Biochemist: The target is a DUF2846 domain-containing protein from Alphaproteobacteria, possibly just one domain of it, and the binder is a 63-residue minibinder.

Target: MRVSSIAVLLMLGLAACEGSNVAMAPPGQDIAGKQFAPPPPGMGAVYFVNPSTASPVLNVTANGQEIGRLGTQTWMRTELAAGPYTLRCRGGGSANAMNMEIAPGNIRYVDVQMLPGQYVCSIRETDPGSGQAAVMSGSRAAQY

Starting binder: PPPPKTPAERILAALIRLYERNQERNRRNGITGAGARFSPETVREMMRLLRELRAEKAREAAQ

The predicted pose of the binder on its target:
């Protein structure tokens, strides 16, 4: 009748420590972002999504300002004043960038991931359907 | 028994339970590093609850 104490301890210890390779935001913040609310006046919102099932930690900046870190199947939302941006990812020892012009009221979606066999992160805008699907099926990363 | 929850509190509690169940499911299945994902079935239920939450918040704002 004895359940292995080692197996039980391993299950509890491993599960308690892992959901992604970055810290995840509390469920309330995750739920709020999944409502895809319009940004405040004069601003746009950008969702950065990493739908990869295996990813190193990827850092994201906008015009040099730290946005946050993405790991496996996580996403972030940030609200930015309307205007031009250079969005940059960094991971795996290198960086990549894209340019984006944000208009007031925009909700934009940016895919950020390390593709298999790549040493440079990929950063590119995606359509709202794909972006929202990645958000809905993923978890919000804690920002900082 | 605790006092009745408001409609928004009830919906939020249901959403939080979905998050907890998803985390437990991923842990049981040994999903490490990918434990952040939600299954399509869970996403559909989440979308339903989120629609209800948005509707409730709209009613509150109209007051």
């Amino acid at each position: 009748m004895r359940v292995s104490s080692i197996a039980v301890l391993l299950m509890l210890g491993l599960a308690a420590c892992e959901g992604s390779n970055v810290a995840m935001a509390p469920p309330g913040q995750d739920i709020a972002g999944k409502q895809f609310a319009p940004p405040p006046p004069g601003m746009g919102a950008v969702y950065f999504v990493n739908p990869s099932t295996a990813s190193p930690v990827l850092n994201v900046t906008a015009n040099g300002q730290e946005i946050g870190r993405l790991g496996t199947q996580t996403w972030m939302r940030t609200e930015l004043a309307a205007g031009p941006y250079t969005l940059r990812c960094r991971g795996g020892g290198s960086a990549n960038a894209m340019n984006m012009e944000i208009a007031p009221g925009n909700i934009r979606y940016v895919d950020v991931q390390m593709l298999p066999g790549q040493y440079v992160c990929s950063i590119r805008e995606t359509d709202p359907g794909s972006g929202q699907a990645a958000v809905m099926s993923g978890s919000r990363a804690a920002q900082y | 028994p605790p006092p009745p929850k408001t409609p928004a509190e009830r919906i939020l509690a249901a959403l939080i339970r979905l998050y907890e169940r998803n985390q437990e499911r991923n842990r049981r299945n040994g999903i490490t590093g990918a434990g952040a994902r939600f299954s399509p079935e869970t996403v559909r239920e989440m979308m339903r609850l989120l629609r209800e939450l948005r509707a409730e918040k709209a009613r509150e704002a109209a007051q």

Where do they meet?

Structural biologist: The target offers a helical patch around P27, D30, I31, K34 and Q35, plus Q73 and the stretch from M136 to S139. The binder's first helix lies against the patch, its second spans K34, Q35, M136 and S137, and the loop between them reaches Q73 and S137 to S139. None of these binders has been made or assayed, so all structures and binding effects are predictions.

Biochemist: The starting binder is our baseline. What does L15->Y do in its first helix?

Structural biologist: The modelled interface deteriorates. L15 rests against target I31, whereas the tyrosine hydrogen bonds to the backbone of K34 and leans on M136. Binder Y19 and M46 lose their own contacts with K34, which may outweigh the gain.

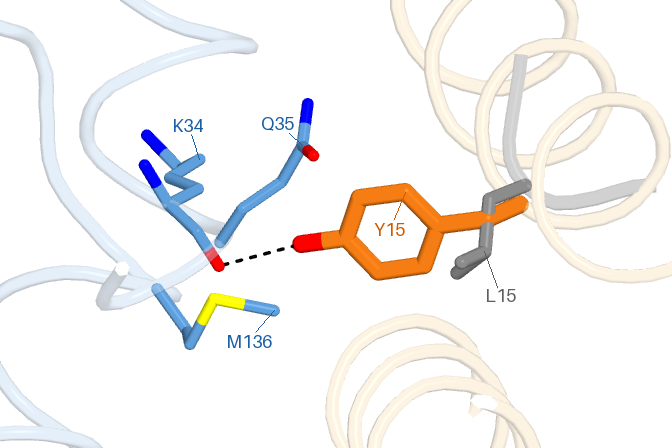
L15->Y near target K34, Q35 and M136, with the old binder overlaid on the new pose, the old side chain gray, the new one orange and target residues blue. These views use one predicted model apiece and draw its polar contacts as dashes; the text goes by what most predictions agree on, which may be fewer bonds.

Biochemist: And L15->Y/I16->E?

Structural biologist: This design is expected to be a stronger binder and becomes the baseline. The pose shifts, and Y15 now lies on target I31 while hydrogen bonding to D30 and K34, taking over bonds that binder Y19 gives up. E16 meets target P27, which the isoleucine only grazed. Since the tyrosine alone did not help, the glutamate may favor a pose that suits it.

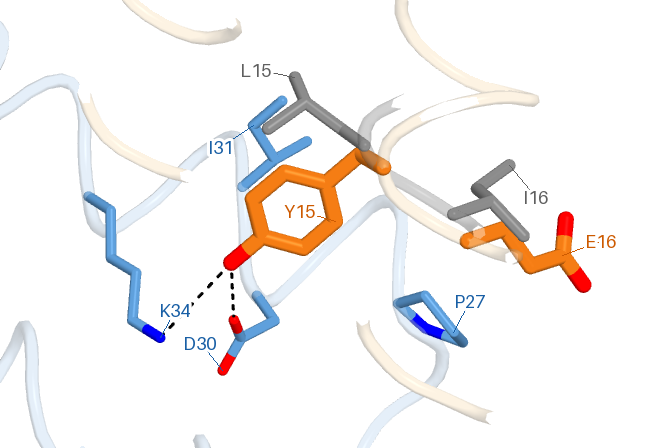
L15->Y/I16->E beside target P27, D30, I31 and K34.

Biochemist: What about E16->L/L50->M, one in each helix?

Structural biologist: The modelled interface deteriorates. Leucine at 16 still touches target P27, but M50 retains only I31 from the I31, K34 and M136 that L50 contacted. A flexible methionine may fill that spot less well, though either substitution could be responsible.

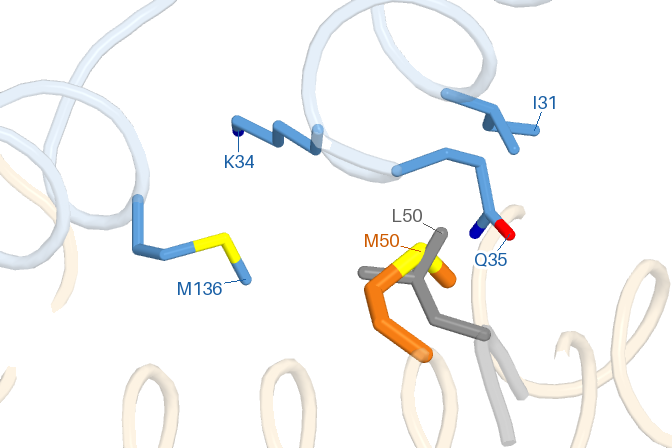
L50->M with target I31, K34, Q35 and M136.

Biochemist: How does L12->V fare?

Structural biologist: It improves the modelled interface and joins the baseline. Valine sits against target I31 just as leucine did, and binder R54 gains contact with target Q35. The shorter side chain might let the helices settle more comfortably, but the local contacts don't explain the result.

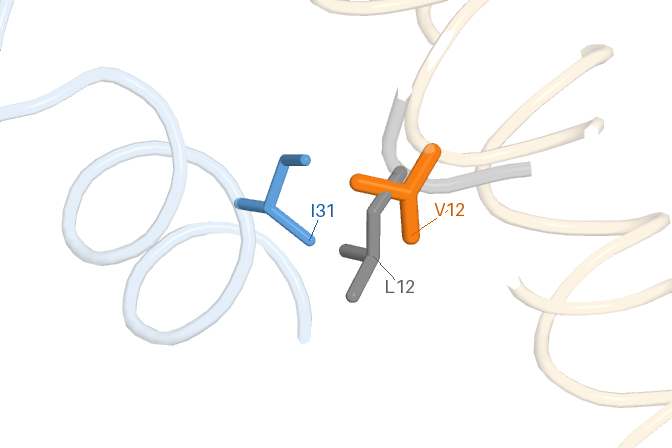
L12->V next to target I31.

Biochemist: In the binder's loop, what happens with R37->L?

Structural biologist: We expect a much weaker binder. Arginine lies against target Q73 and S137, while leucine finds no lasting partner, and binder R54 also lets go of Q35. This polar surface seems to suit a long side chain with a charged tip.

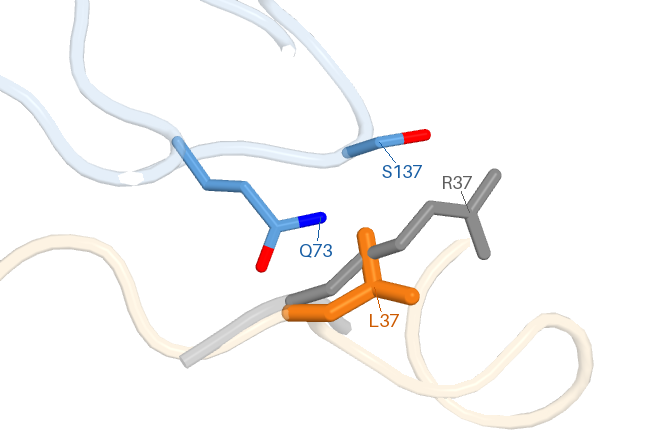
R37->L near target Q73 and S137.

Biochemist: And A36->L/F38->L, on either side of that arginine?

Structural biologist: The modelled interface deteriorates. F38 covered target S137 and G138 and made a backbone-to-backbone hydrogen bond with S137, but L38 has no stable contact. The pose shifts, L36, whose alanine predecessor just brushed Q73, takes over the backbone bond, and binder R37 loses both its partners. The ring may help position the loop, although the two substitutions can't be separated.

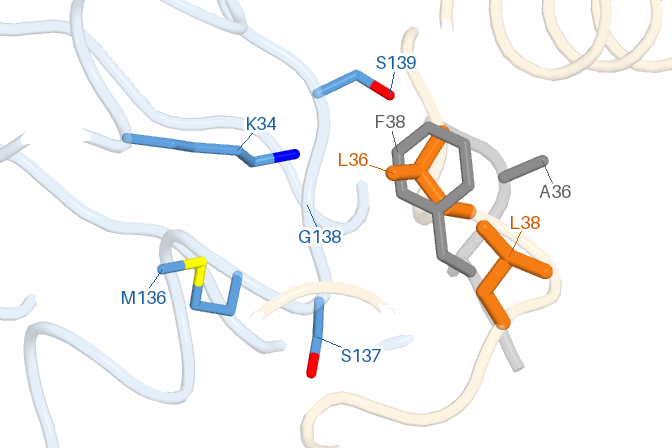
A36->L/F38->L with target K34 and M136 to S139.

Biochemist: What comes of L50->E/L53->R in the second helix?

Structural biologist: The design is expected to be a far weaker binder, and it can't be placed reliably on the target. L50 was nestled among target I31, K34 and M136, with L53 at the fringe of I31 and Q35. Two charges probably suit this largely nonpolar surface poorly, even with a lysine nearby.

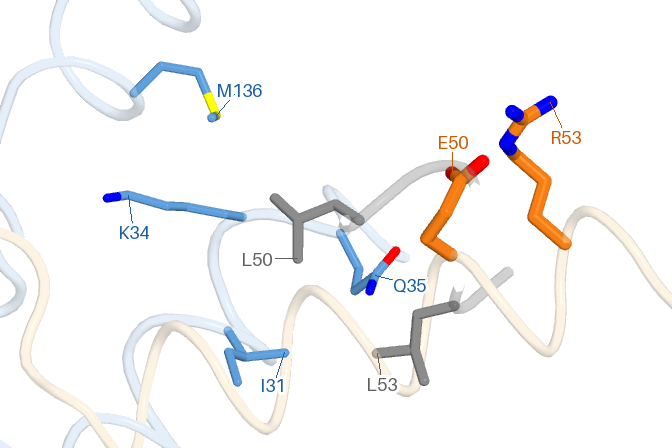
L50->E/L53->R laid onto the baseline pose, near target I31, K34, Q35 and M136.

Biochemist: How about Y15->W/Y19->L?

Structural biologist: A weaker binder is predicted. Tryptophan spreads over target P27, D30, I31 and K34 and keeps the hydrogen bond to D30, but loses the one to K34. L19 holds P27 but leaves D30, and the second helix sheds contacts with I31 and Q35. Tyrosine's hydroxyl can both donate and accept a hydrogen bond, while tryptophan's ring nitrogen only donates, which may be part of the cost.

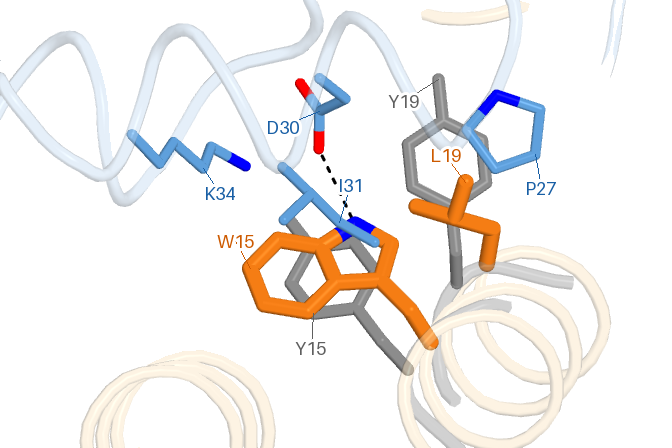
Y15->W/Y19->L with target P27, D30, I31 and K34, the old binder overlaid on the new pose.

Biochemist: What does the binder make of R27->Y/R37->M?

Structural biologist: Its modelled interface deteriorates sharply. Binder position 27 has no persistent contact with either side chain. M37 keeps target Q73 but loses S137, and neighboring F38 loses S137 too, backbone bond included. That points toward the loop arginine, though an indirect effect from position 27 remains possible.

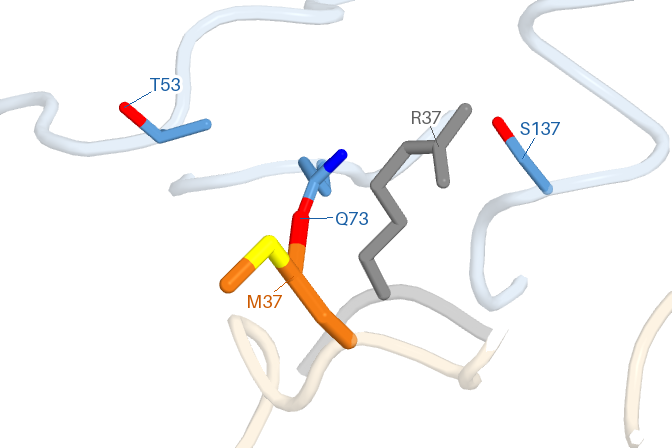
R37->M near target T53, Q73 and S137.

Biochemist: And Y15->L, restoring the starting residue there?

Structural biologist: That is expected to be a much weaker binder. Leucine still touches target I31 but cannot hydrogen bond to D30 or K34, and binder V12 and L50 slip off I31. So with E16 and V12 present the tyrosine matters greatly, although it was unfavorable alone in the starting design.

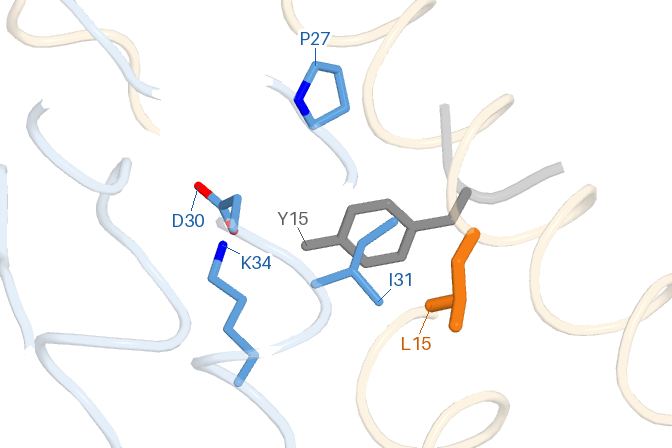
Y15->L beside target P27, D30, I31 and K34.

Biochemist: What if the pair is Y15->L/L50->F?

Structural biologist: The modelled interface again deteriorates badly. F50 adds target Q35 to the old leucine's contacts, and binder Y19 picks up the bonds to D30 and K34 that position 15 surrenders. But V12 leaves I31, and the loop loses contacts with S137. Neither gain appears to make up for Y15.

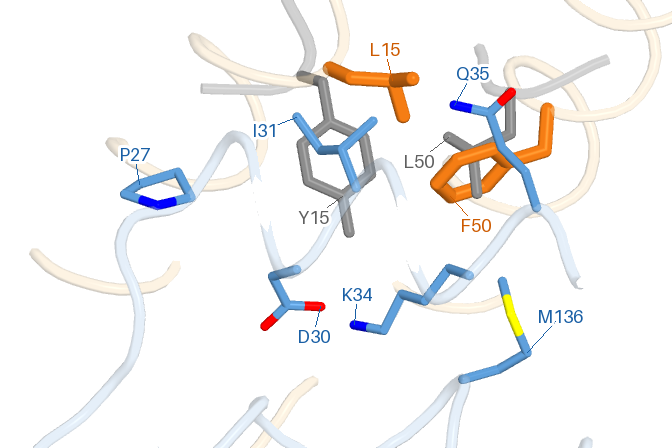
Y15->L/L50->F with target P27, D30, I31, K34, Q35 and M136.

Biochemist: What is the effect of V43->Q in the second helix?

Structural biologist: A far weaker binder is expected. Valine sits against target M136, whereas glutamine moves to S137, and binder R37 and F38 both lose their hold on that serine. The longer, polar side chain plausibly intrudes on the loop's space.

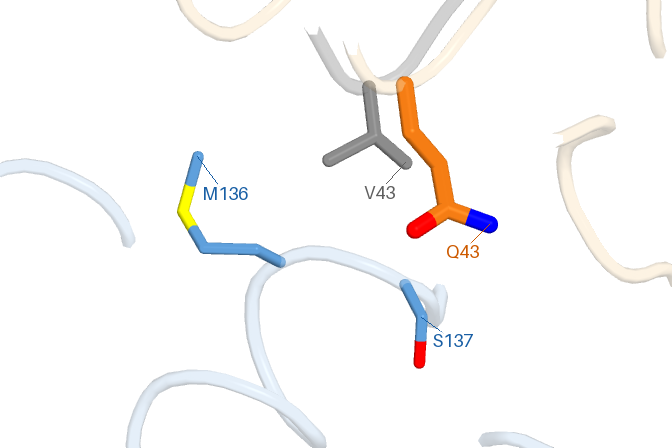
V43->Q near target M136 and S137.

Biochemist: And L50->V/R54->A?

Structural biologist: The modelled interface improves, making this the baseline. V50 keeps target I31, K34 and M136. R54's contacts with Q35 give way to hydrogen bonds from the binder's backbone at both 50 and 54. The loop also rearranges: R37 trades target Q73 and S137 for T72 and a hydrogen bond to the backbone of T53, A36 bonds through its backbone to S139, and F38 loses its bond to S137. Smaller side chains may let the helix approach more closely, but the credit belongs to the pair.

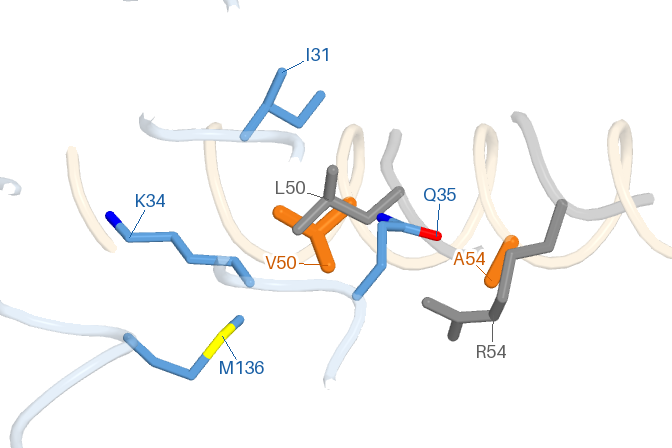
L50->V/R54->A with target I31, K34, Q35 and M136.

Biochemist: What about A54->G?

Structural biologist: The modelled interface is essentially unchanged, and the baseline keeps alanine. Both residues hydrogen bond to target Q35 through the backbone, so the methyl group seems to add little.

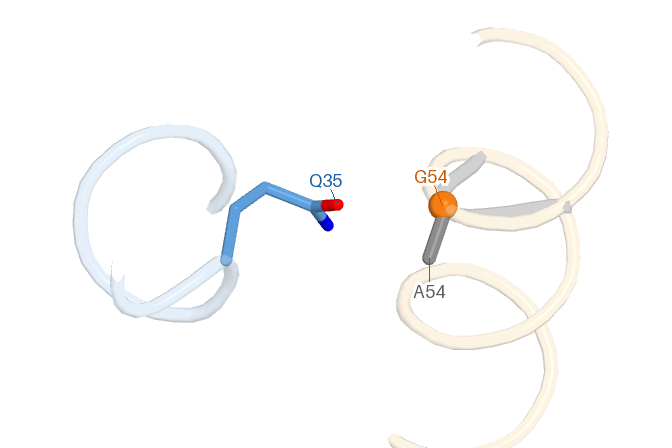
A54->G next to target Q35.

Biochemist: How does Y15->F/R37->E turn out?

Structural biologist: It is predicted to be a much weaker binder, with no dependable pose from which to read new contacts. Phenylalanine lacks the hydroxyl that bonded to target K34, and glutamate cannot donate arginine's hydrogen bond to the backbone of T53. Either loss, or both, could account for it.

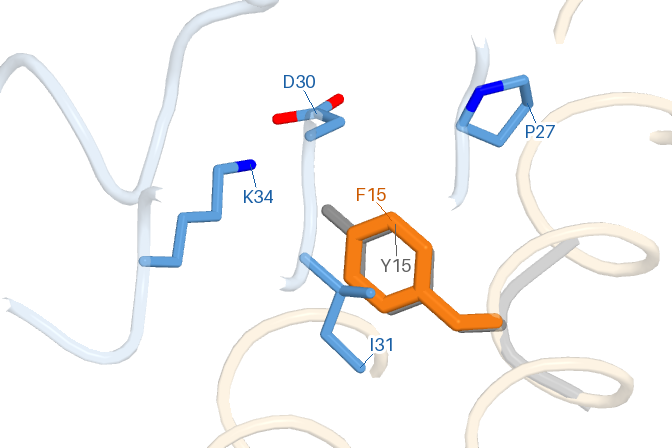
Y15->F laid onto the baseline pose, near target P27, D30, I31 and K34.

Biochemist: And Y15->R by itself?

Structural biologist: The modelled interface deteriorates severely, and the binder's position is again uncertain. Tyrosine lay across target D30 and I31 and bonded to K34. Arginine could in principle pair with D30, but it removes the ring and brings a positive charge near the lysine.

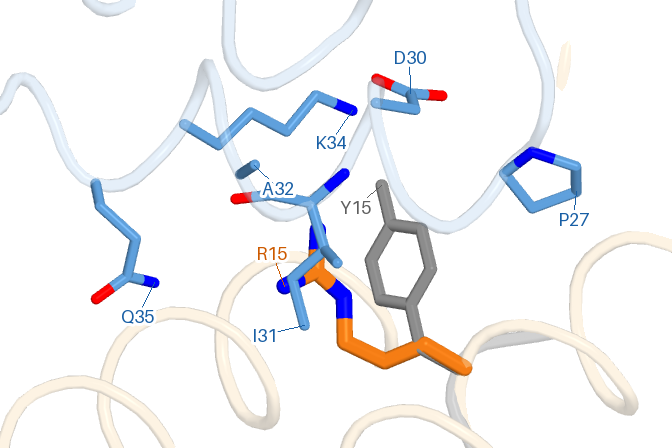
Y15->R laid onto the baseline pose, near target P27, D30, I31, K34 and Q35.

Biochemist: What does A36->Q/R37->E do to the loop?

Structural biologist: We expect a far weaker binder. Q36 touches target M24 in place of the backbone bond to S139. E37 merely skims Q73, having lost T53 and T72, and binder A34 and F38 come away from target G71 and S139 respectively. The charge reversal is a likely contributor, but it isn't isolated here.

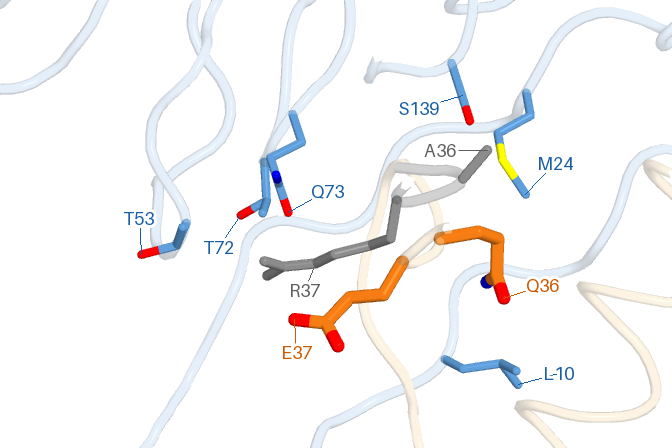
A36->Q/R37->E with target M24, T53, T72, Q73 and S139.

Biochemist: Which design comes out best overall?

Structural biologist: The one carrying L12->V/L15->Y/I16->E/L50->V/R54->A. Its interface is confidently modelled, and it is expected to be a much stronger binder than the start.

Its sequence is: PPPPKTPAERIVAAYERLYERNQERNRRNGITGAGARFSPETVREMMRLVRELAAEKAREAAQ

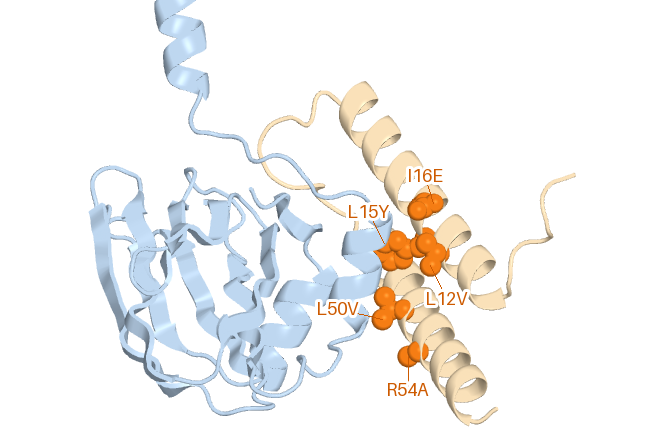
The whole final complex, with the target pale blue, the binder pale orange and side chains that differ from the start as orange spheres.

Biochemist: So what does this target want from a binder?

Structural biologist: In the first helix, the predictions favor tyrosine at 15, accompanied by glutamate at 16, with its ring on target I31 and its hydroxyl at K34. Valine at 12 also meets I31, and the retained Y19 covers P27 and D30.

In the loop they favor arginine at 37, reaching target T53 and T72, between a small A36 and an aromatic F38 near G138 and S139. In the second helix they favor compact nonpolar residues: valine at 43 and 50, and alanine or glycine at 54, with the backbone bonding to target Q35. M47 and L53 add nonpolar contacts with target M136 and I31 respectively.

They argue against leucine or arginine in place of Y15, glutamine at 43, and charges at 50 and 53 together. Every design that replaces R37 is also expected to be a far weaker binder.